Near the tip of the target chain, a phenylalanine sits in a loop that follows helices rich in hydrophobic side chains. The target is riboflavin synthase from the Terrabacteria group, possibly just one domain of it, and the binder is a 67-residue helical minibinder. All structures and binding effects here are model predictions, not experimental findings.

Target sequence: MFTGIVQETGKLQNRIEGATKYQLKISADKVLIDIKKGDSIAVNGVCLTVVDFDSSSFTADVMPETLNSTNLSDLKSSSIINLEQSLRMNDFVGGHFVTGHVDGTAVLRDIKREKNAHLLQLVCSDNLTQYIVKKGSAALNGVSLTVMDIKENILTISLIPETWSSTNFKYIKRGDRINIEADILGKYVLKLLGKDRNQVKSGSNNSSITADFLKKNGFY

Starting binder: SEMEDLRMIIRFLLAEYKKFYPDDYEKAKKLFEKNKNDEDFLLYFMVFLMLKLKEKGIPFPPLDIYF

This is the structural model for those sequences.
Amino acid sequence: MFTGIVQETGKLQNRIEGATKYQLKISADKVLIDIKKGDSIAVNGVCLTVVDFDSSSFTADVMPETLNSTNLSDLKSSSIINLEQSLRMNDFVGGHFVTGHVDGTAVLRDIKREKNAHLLQLVCSDNLTQYIVKKGSAALNGVSLTVMDIKENILTISLIPETWSSTNFKYIKRGDRINIEADILGKYVLKLLGKDRNQVKSGSNNSSITADFLKKNGFY
Amino acid sequence: SEMEDLRMIIRFLLAEYKKFYPDDYEKAKKLFEKNKNDEDFLLYFMVFLMLKLKEKGIPFPPLDIYF
Repeated sequence: MFTGIVQETGKLQNRIEGATKYQLKISADKVLIDIKKGDSIAVNGVCLTVVDFDSSSFTADVMPETLNSTNLSDLKSSSIINLEQSLRMNDFVGGHFVTGHVDGTAVLRDIKREKNAHLLQLVCSDNLTQYIVKKGSAALNGVSLTVMDIKENILTISLIPETWSSTNFKYIKRGDRINIEADILGKYVLKLLGKDRNQVKSGSNNSSITADFLKKNGFY
Repeated sequence: SEMEDLRMIIRFLLAEYKKFYPDDYEKAKKLFEKNKNDEDFLLYFMVFLMLKLKEKGIPFPPLDIYF
């Protein structure tokens, strides 16, 4: 589980194709602090398990399906990568939950510099757009961002200068694929609010679903 | 899996819930452990915890954008 606040950028040192999976060796600094084998690191928003590390790098296994469904397959030697170490249980302070389970990629269509910000337009697949709403959250390359606009399959995002300067967004170009994770809370809240007829049939027809459910389970 | 993600979110919410609602925490934790394989329960319980924490000033994305 992650915050979508990138801790640092790293560089791809090496990608090794094995018989059943791939390995990425990534230079890092901050995310290595107190790291252990088996820990999770978000790599451009993709949750990967650390299988080895030294003082300046970590190695993570990547399944072929993950490589092919994300922009990790586009990484080249010295590619700049957004990195975030997984949350410790007591570090949560609210905000957006990022799972590190990328839903797909969007293609960068345009970047405009506007005064103090960078405006991105991204082309999303129809599968992704159903979960993205204006003023909602999404993680782009592991960065939690507020959706400025979504019309058909065009996502518009505004990046403030700090986000631009501290992440790999300053290196992206038109045609690049960007990892997207839709807000998991958005998916589940929509499901609860009676848009799923199966929940209505199994629950109360006419009362606050949350309050009545909690009463039945002894909270009220 | 989606169920594992949902359980993990609830564990983070419960850890924060303990700080603000210490007298209710053990009951909430027991209820979660009893029902952790029931997706409908987990969805309702997640929303409950978020609303209780929002009452205490914990920031969450606006839920009304989904209504």

Each round makes substitutions in the binder and compares the result with the baseline, the best design so far. Substitutions carry forward only when they produce a new baseline.

How does Y44R/L63F alter the way the binder recognises the target? Prediction: recognition is essentially unchanged, and the starting design remains the baseline. On the binder's third helix, Y44 lies against target L192, I209 and F213. Arginine gives up I209 but forms a salt bridge with target D196, plausibly an even trade. Binder position 63 hardly engages the target with either side chain.

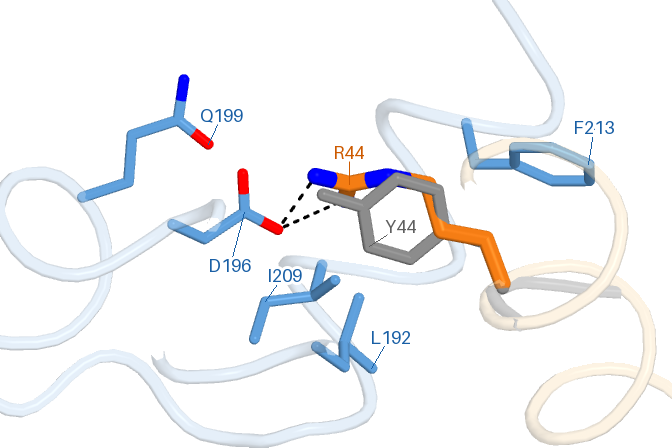
Y44R near target L192, D196, I209 and F213, with the old side chain gray, the new one orange and target residues blue. Throughout, dashed lines are the polar contacts of just the one model drawn; the description keeps to bonds found in a majority of the models.

Is the interaction with the target likely to be reinforced by D40T/Y66H? Prediction: no, likely undermined. Binder D40 has no stable contact, whereas Y66, on the fourth helix, covers target V133, G186, V189 and L190 and hydrogen-bonds to D183. The variant cannot be placed on the target with confidence, so its contacts offer no explanation.

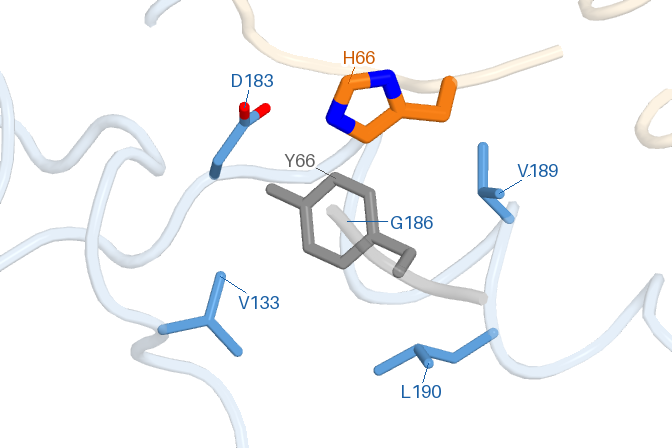
Y66H, laid onto the earlier design's pose, near target V133, D183, G186, V189 and L190.

Which bin suits D5E/F41I/L43E/M46L: stronger binder, weaker binder, or no change? Prediction: weaker binder. Binder E5 keeps the hydrogen bond to target H101, I41 adds target F219, and L46 adds target Y188. Binder E43 even forms salt bridges with target K191 and K195. However, it puts a charge where leucine lay against target Y188 and L192, and partly burying that charge may outweigh the gains.

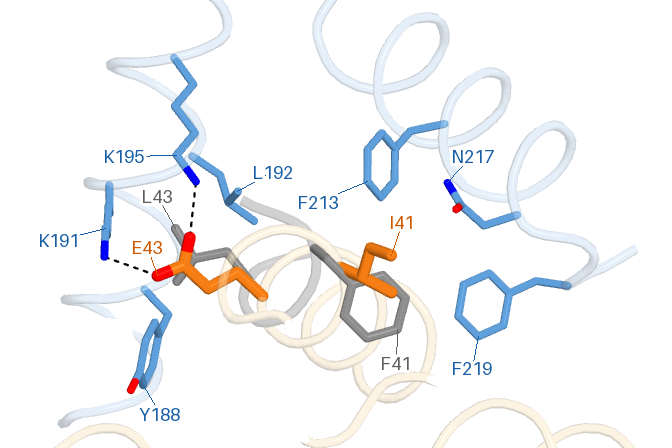
L43E and F41I near target Y188, K191, L192, K195, F213 and F219.

What does A15V/L31F/F41V/M46L do to recognition? Prediction: recognition improves, giving a new baseline. On the binder's second helix, L31 reaches only target F219, while the broader phenylalanine also covers L214, N217 and G218. Binder V41 keeps target F213 and adds N217, L46 again spans target L185 and Y188, and V15 only grazes target M89 and N90. Fuller coverage of the target's tail is a plausible cause, though no substitution is tested alone.

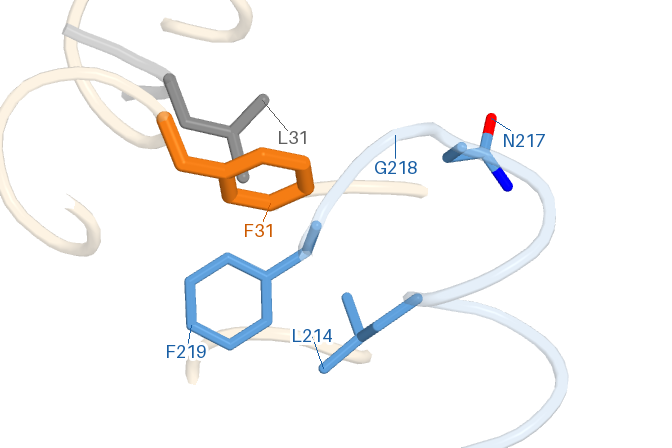
L31F near target L214, N217, G218 and F219.

Is V41L/F48W/M50L/Y66D likely to reinforce the interaction? Prediction: no, likely left as is. The leucines keep their predecessors' partners on the third helix's contact face. Binder W48 retains target L214 and F219 and adds a hydrogen bond to Y220, while D66 loses the tyrosine's hold on target V133, G186 and V189. Gain and loss may cancel.

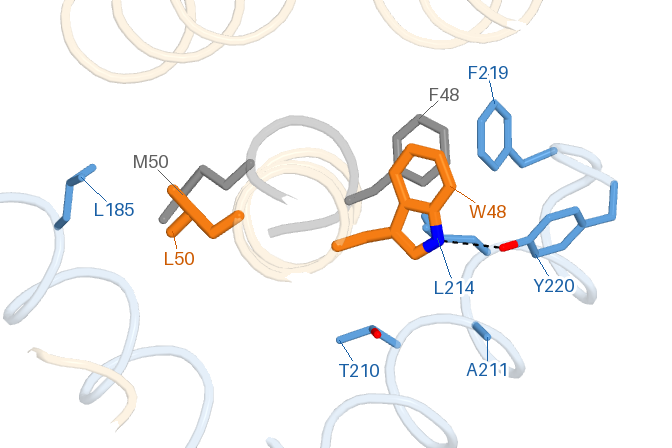
F48W and M50L near target L185, L214, F219 and Y220.

Where does I9H/F31S belong: stronger binder, weaker binder, or no change? Prediction: weaker binder. On the binder's first helix, I9 nestles among target M1, F97, I184, L185 and Y188. Histidine hydrogen-bonds to Y188 but loses L185. Binder S31 bonds to the backbone of target G218 but uncovers L214 and N217. The new hydrogen bonds seem poor compensation for the hydrophobic packing lost.

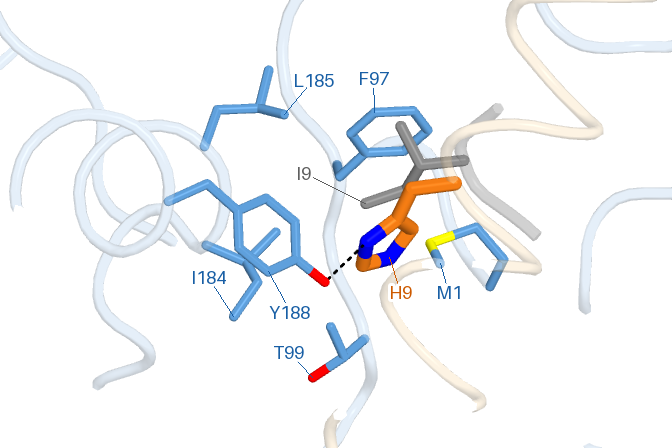
I9H near target M1, F97, I184, L185 and Y188.

How does I65V/Y66L change recognition of the target? Prediction: recognition is about the same. On the binder's fourth helix, V65 still meets target V133, and L66 keeps target G186 and V189 while releasing V133. In this baseline, smaller hydrophobic side chains appear sufficient here.

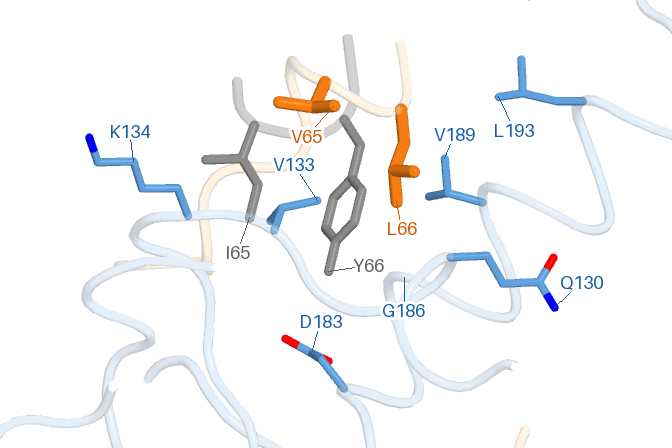
Y66L and I65V near target V133, G186 and V189.

Is the interaction likely to be reinforced by L13W/L51I? Prediction: no, likely undermined. Binder position 13 still touches target F97, and position 51 still touches target S207. Elsewhere, binder F12 loses target M1 and binder L46 loses target L185. The bulky tryptophan may disturb its neighbours, but the contacts do not settle the cause.

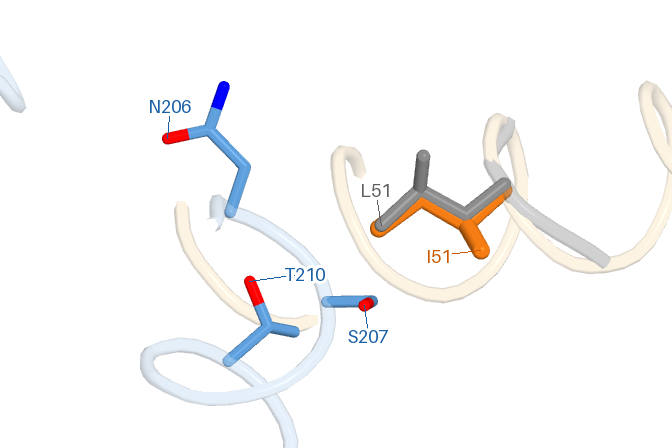
L51I near target N206, S207 and T210.

Does F12M/N35H sort as a stronger binder, a weaker binder, or no change? Prediction: stronger binder, and it becomes the baseline. Binder F12 spreads across target M1, L87, R88, M89 and F97, while methionine keeps only L87 and F97. H35, on the binder's second helix, brushes target N217 where asparagine had no lasting partner. Binder Y44 gains a hydrogen bond to target D196, but the substituted residues' own contacts do not explain the improvement.

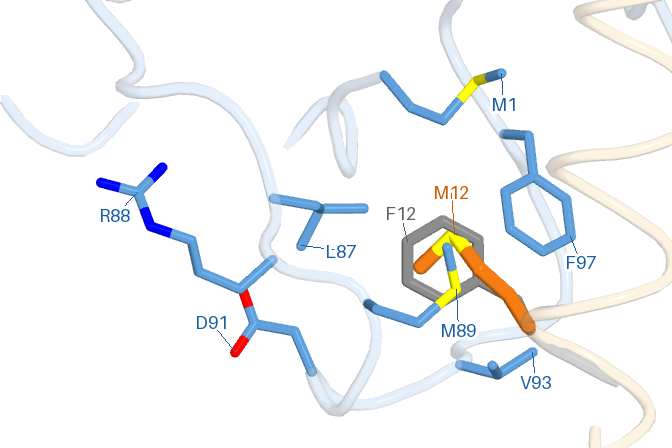
F12M near target M1, L87, R88, M89 and F97.

How does E16Q/L51I affect recognition? Prediction: recognition improves greatly, and this is the new baseline. On the binder's first helix, E16 rests on target V93, whereas Q16 merely skims F92. Binder I51 keeps target S207. Elsewhere, binder D5 regains its hydrogen bond to target H101, and binder M12 and P62 reach target M1 and L185, respectively. Removing a charge beside a hydrophobic loop may help. L51I also appeared alongside L13W in a variant predicted to be weaker, but the baselines differ, so the credit remains uncertain.

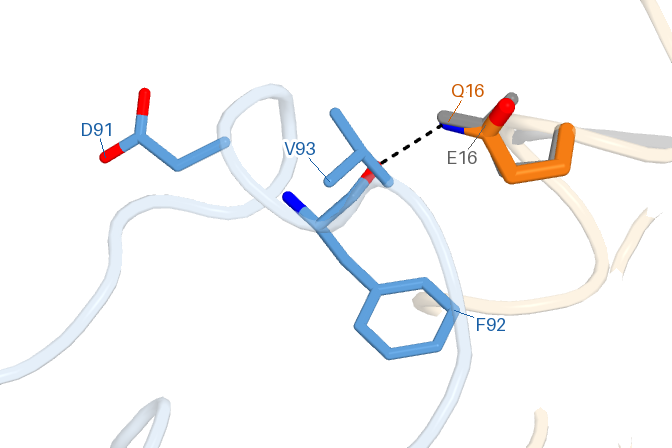
E16Q near target D91, F92 and V93.

Is Y66F/F67P likely to reinforce the interaction? Prediction: no, likely severely undermined. Binder Y66 now lies on target V133 and L190, while phenylalanine meets V189 instead. The binder's terminal F67 covers target V189, L193 and N206, but proline scarcely reaches L193. Stripping that broad ring from a largely hydrophobic surface may account for much of the loss.

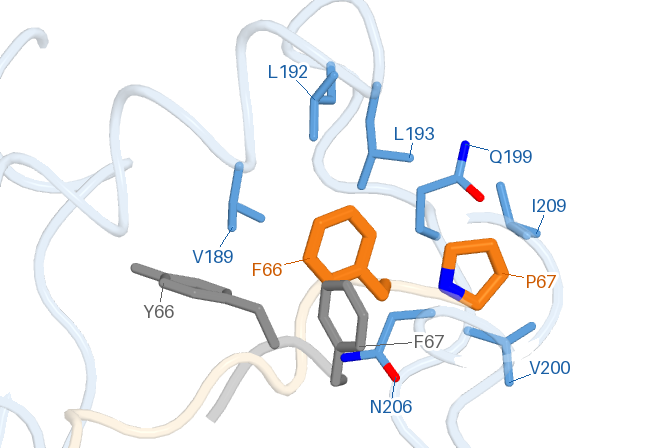
Y66F and F67P, with the old binder laid onto the new pose, near target V189, L193 and N206.

Which bin takes K27L/Y44I: stronger binder, weaker binder, or no change? Prediction: a much weaker binder. On the binder's second helix, L27 still touches target F219 but cannot make lysine's hydrogen bond to its backbone. Binder Y44 spans target L192, T210, F213 and L214 and hydrogen-bonds to D196, while the short isoleucine retains only T210 and L214. Both substitutions remove a polar anchor, and either could matter.

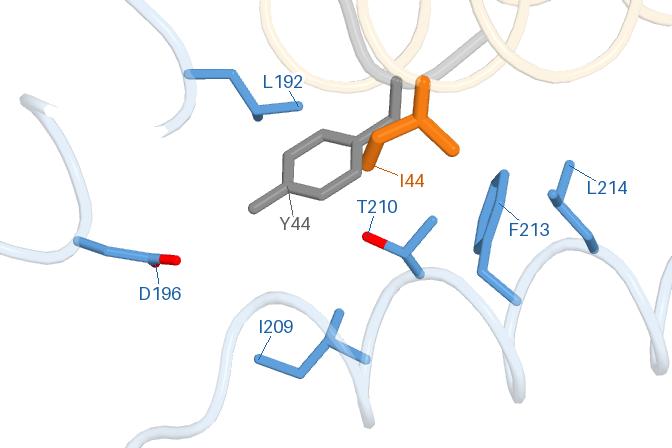
Y44I near target L192, D196, T210, F213 and L214.

How does M50V/Y66L alter the way the binder recognises the target? Prediction: recognition worsens sharply. Binder M50 reaches target L185 from the third helix, and valine falls short. Binder L66 exchanges target V133 and L190 for V189. Y66L was tolerated earlier, as was leucine at position 50, which kept L185. That casts suspicion on M50V, although the baseline has since changed.

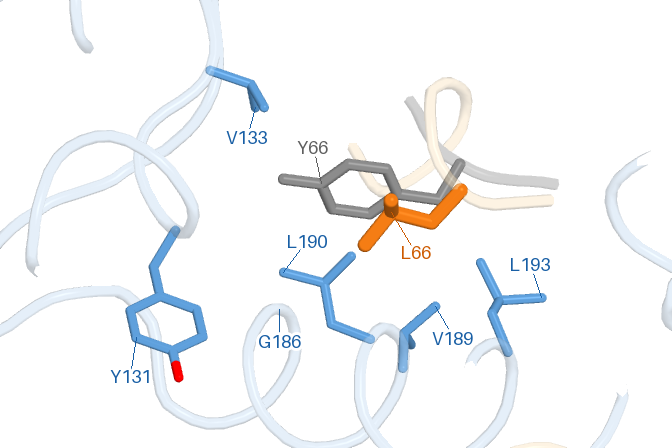
Y66L near target V133, V189 and L190.

Is the interaction likely to be reinforced by M12F/P62V? Prediction: no, likely left as is. Restoring the ring at binder position 12 adds target R88 and F92, while V62, on the binder's fourth helix, keeps target L185 but loses G186. As with F12M, wider contact at position 12 does not by itself signal better predicted binding.

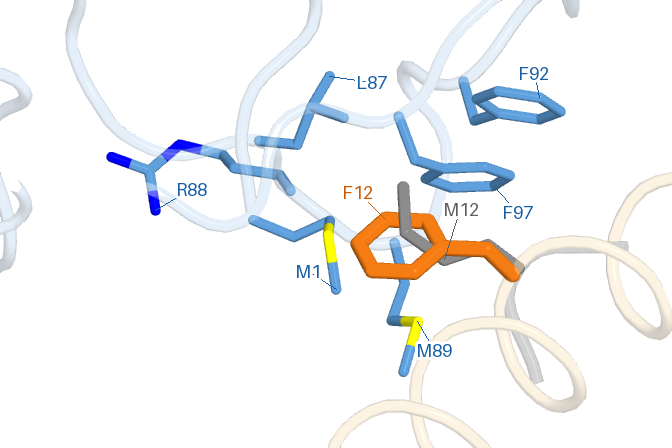
M12F near target M1, L87, R88, M89, F92 and F97.

Does I9V/A28S/Y44F/I58W fall under stronger binder, weaker binder, or no change? Prediction: a much weaker binder. Binder V9 loses target I184, S28 loosens alanine's contact with target F219, and W58, in a binder loop, only grazes target V93. Binder F44 lacks the hydroxyl that bonds to target D196 and also loses F213. Several anchors erode together. Still, among the replacements for Y44, only arginine keeps D196 and F213, and only its variant holds level, which suggests that these partners matter.

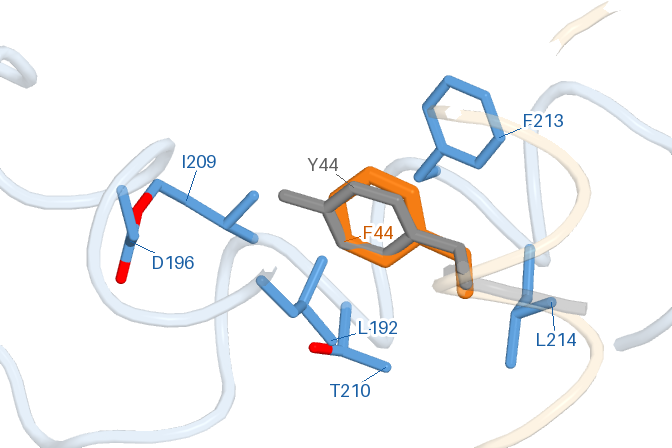
Y44F near target L192, D196, T210, F213 and L214.

What does F60Y/P61Y do to recognition? Prediction: recognition worsens markedly. In the loop before the binder's fourth helix, Y60 leaves target L185 for V93 and F97. Binder P61 hardly meets target K135, whereas Y61 lies on D183, L185 and G186, and binder P62 loses its contacts with L185 and G186. The new ring may displace its neighbour, and losing proline's rigidity could unsettle the turn.

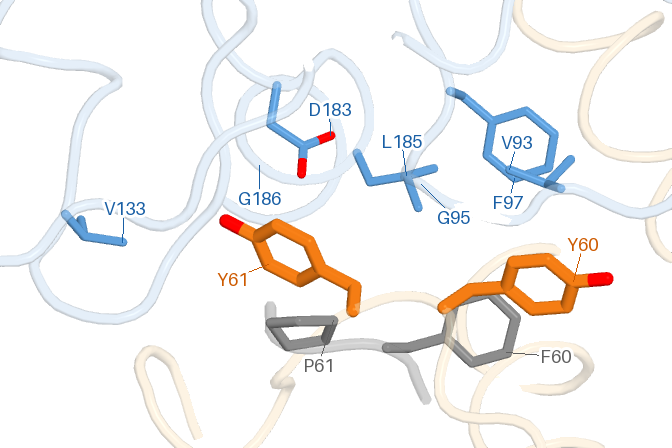
P61Y and F60Y near target V93, F97, D183, L185 and G186.

The best design overall is the baseline reached with E16Q/L51I, which carries F12M/A15V/E16Q/L31F/N35H/F41V/M46L/L51I relative to the start. It is predicted to bind far better than the starting design, and its interface is modelled with confidence.

Final binder: SEMEDLRMIIRMLLVQYKKFYPDDYEKAKKFFEKHKNDEDVLLYFLVFLMIKLKEKGIPFPPLDIYF

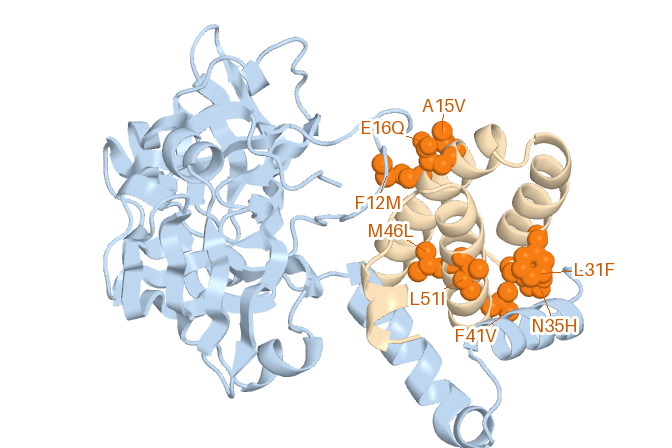
The whole final complex, with the target pale blue, the binder pale orange and side chains that differ from the start as orange spheres.

The predictions favor broad hydrophobic coverage with a few well-placed polar anchors, though every inference comes from substitutions made in groups. Against target M1, F97 and I184, they favor isoleucine at binder position 9, with methionine or phenylalanine at 12 and leucine at 13. Along target L185, Y188 and L192, they favor leucines at binder 43 and 46 and a nonpolar side chain at 50 long enough to reach L185. The target's tail around F219 suits aromatic rings at binder 31 and 48, alanine at 28 and a hydrogen-bonding lysine at 27. Binder 44 appears to need a long side chain that lies on target F213 and offers a polar tip to D196, as tyrosine does.

The models also favor neutral glutamine at binder 16, with F60, P61 and F67 retained. Position 66 is more ambiguous, and tyrosine is the safest choice there. The changes to avoid are those that recur in designs predicted to be weaker: shortening side chains that reach hydrophobic patches, trading their packing for a hydrogen bond or salt bridge, and adding bulky rings at binder 13 or 61.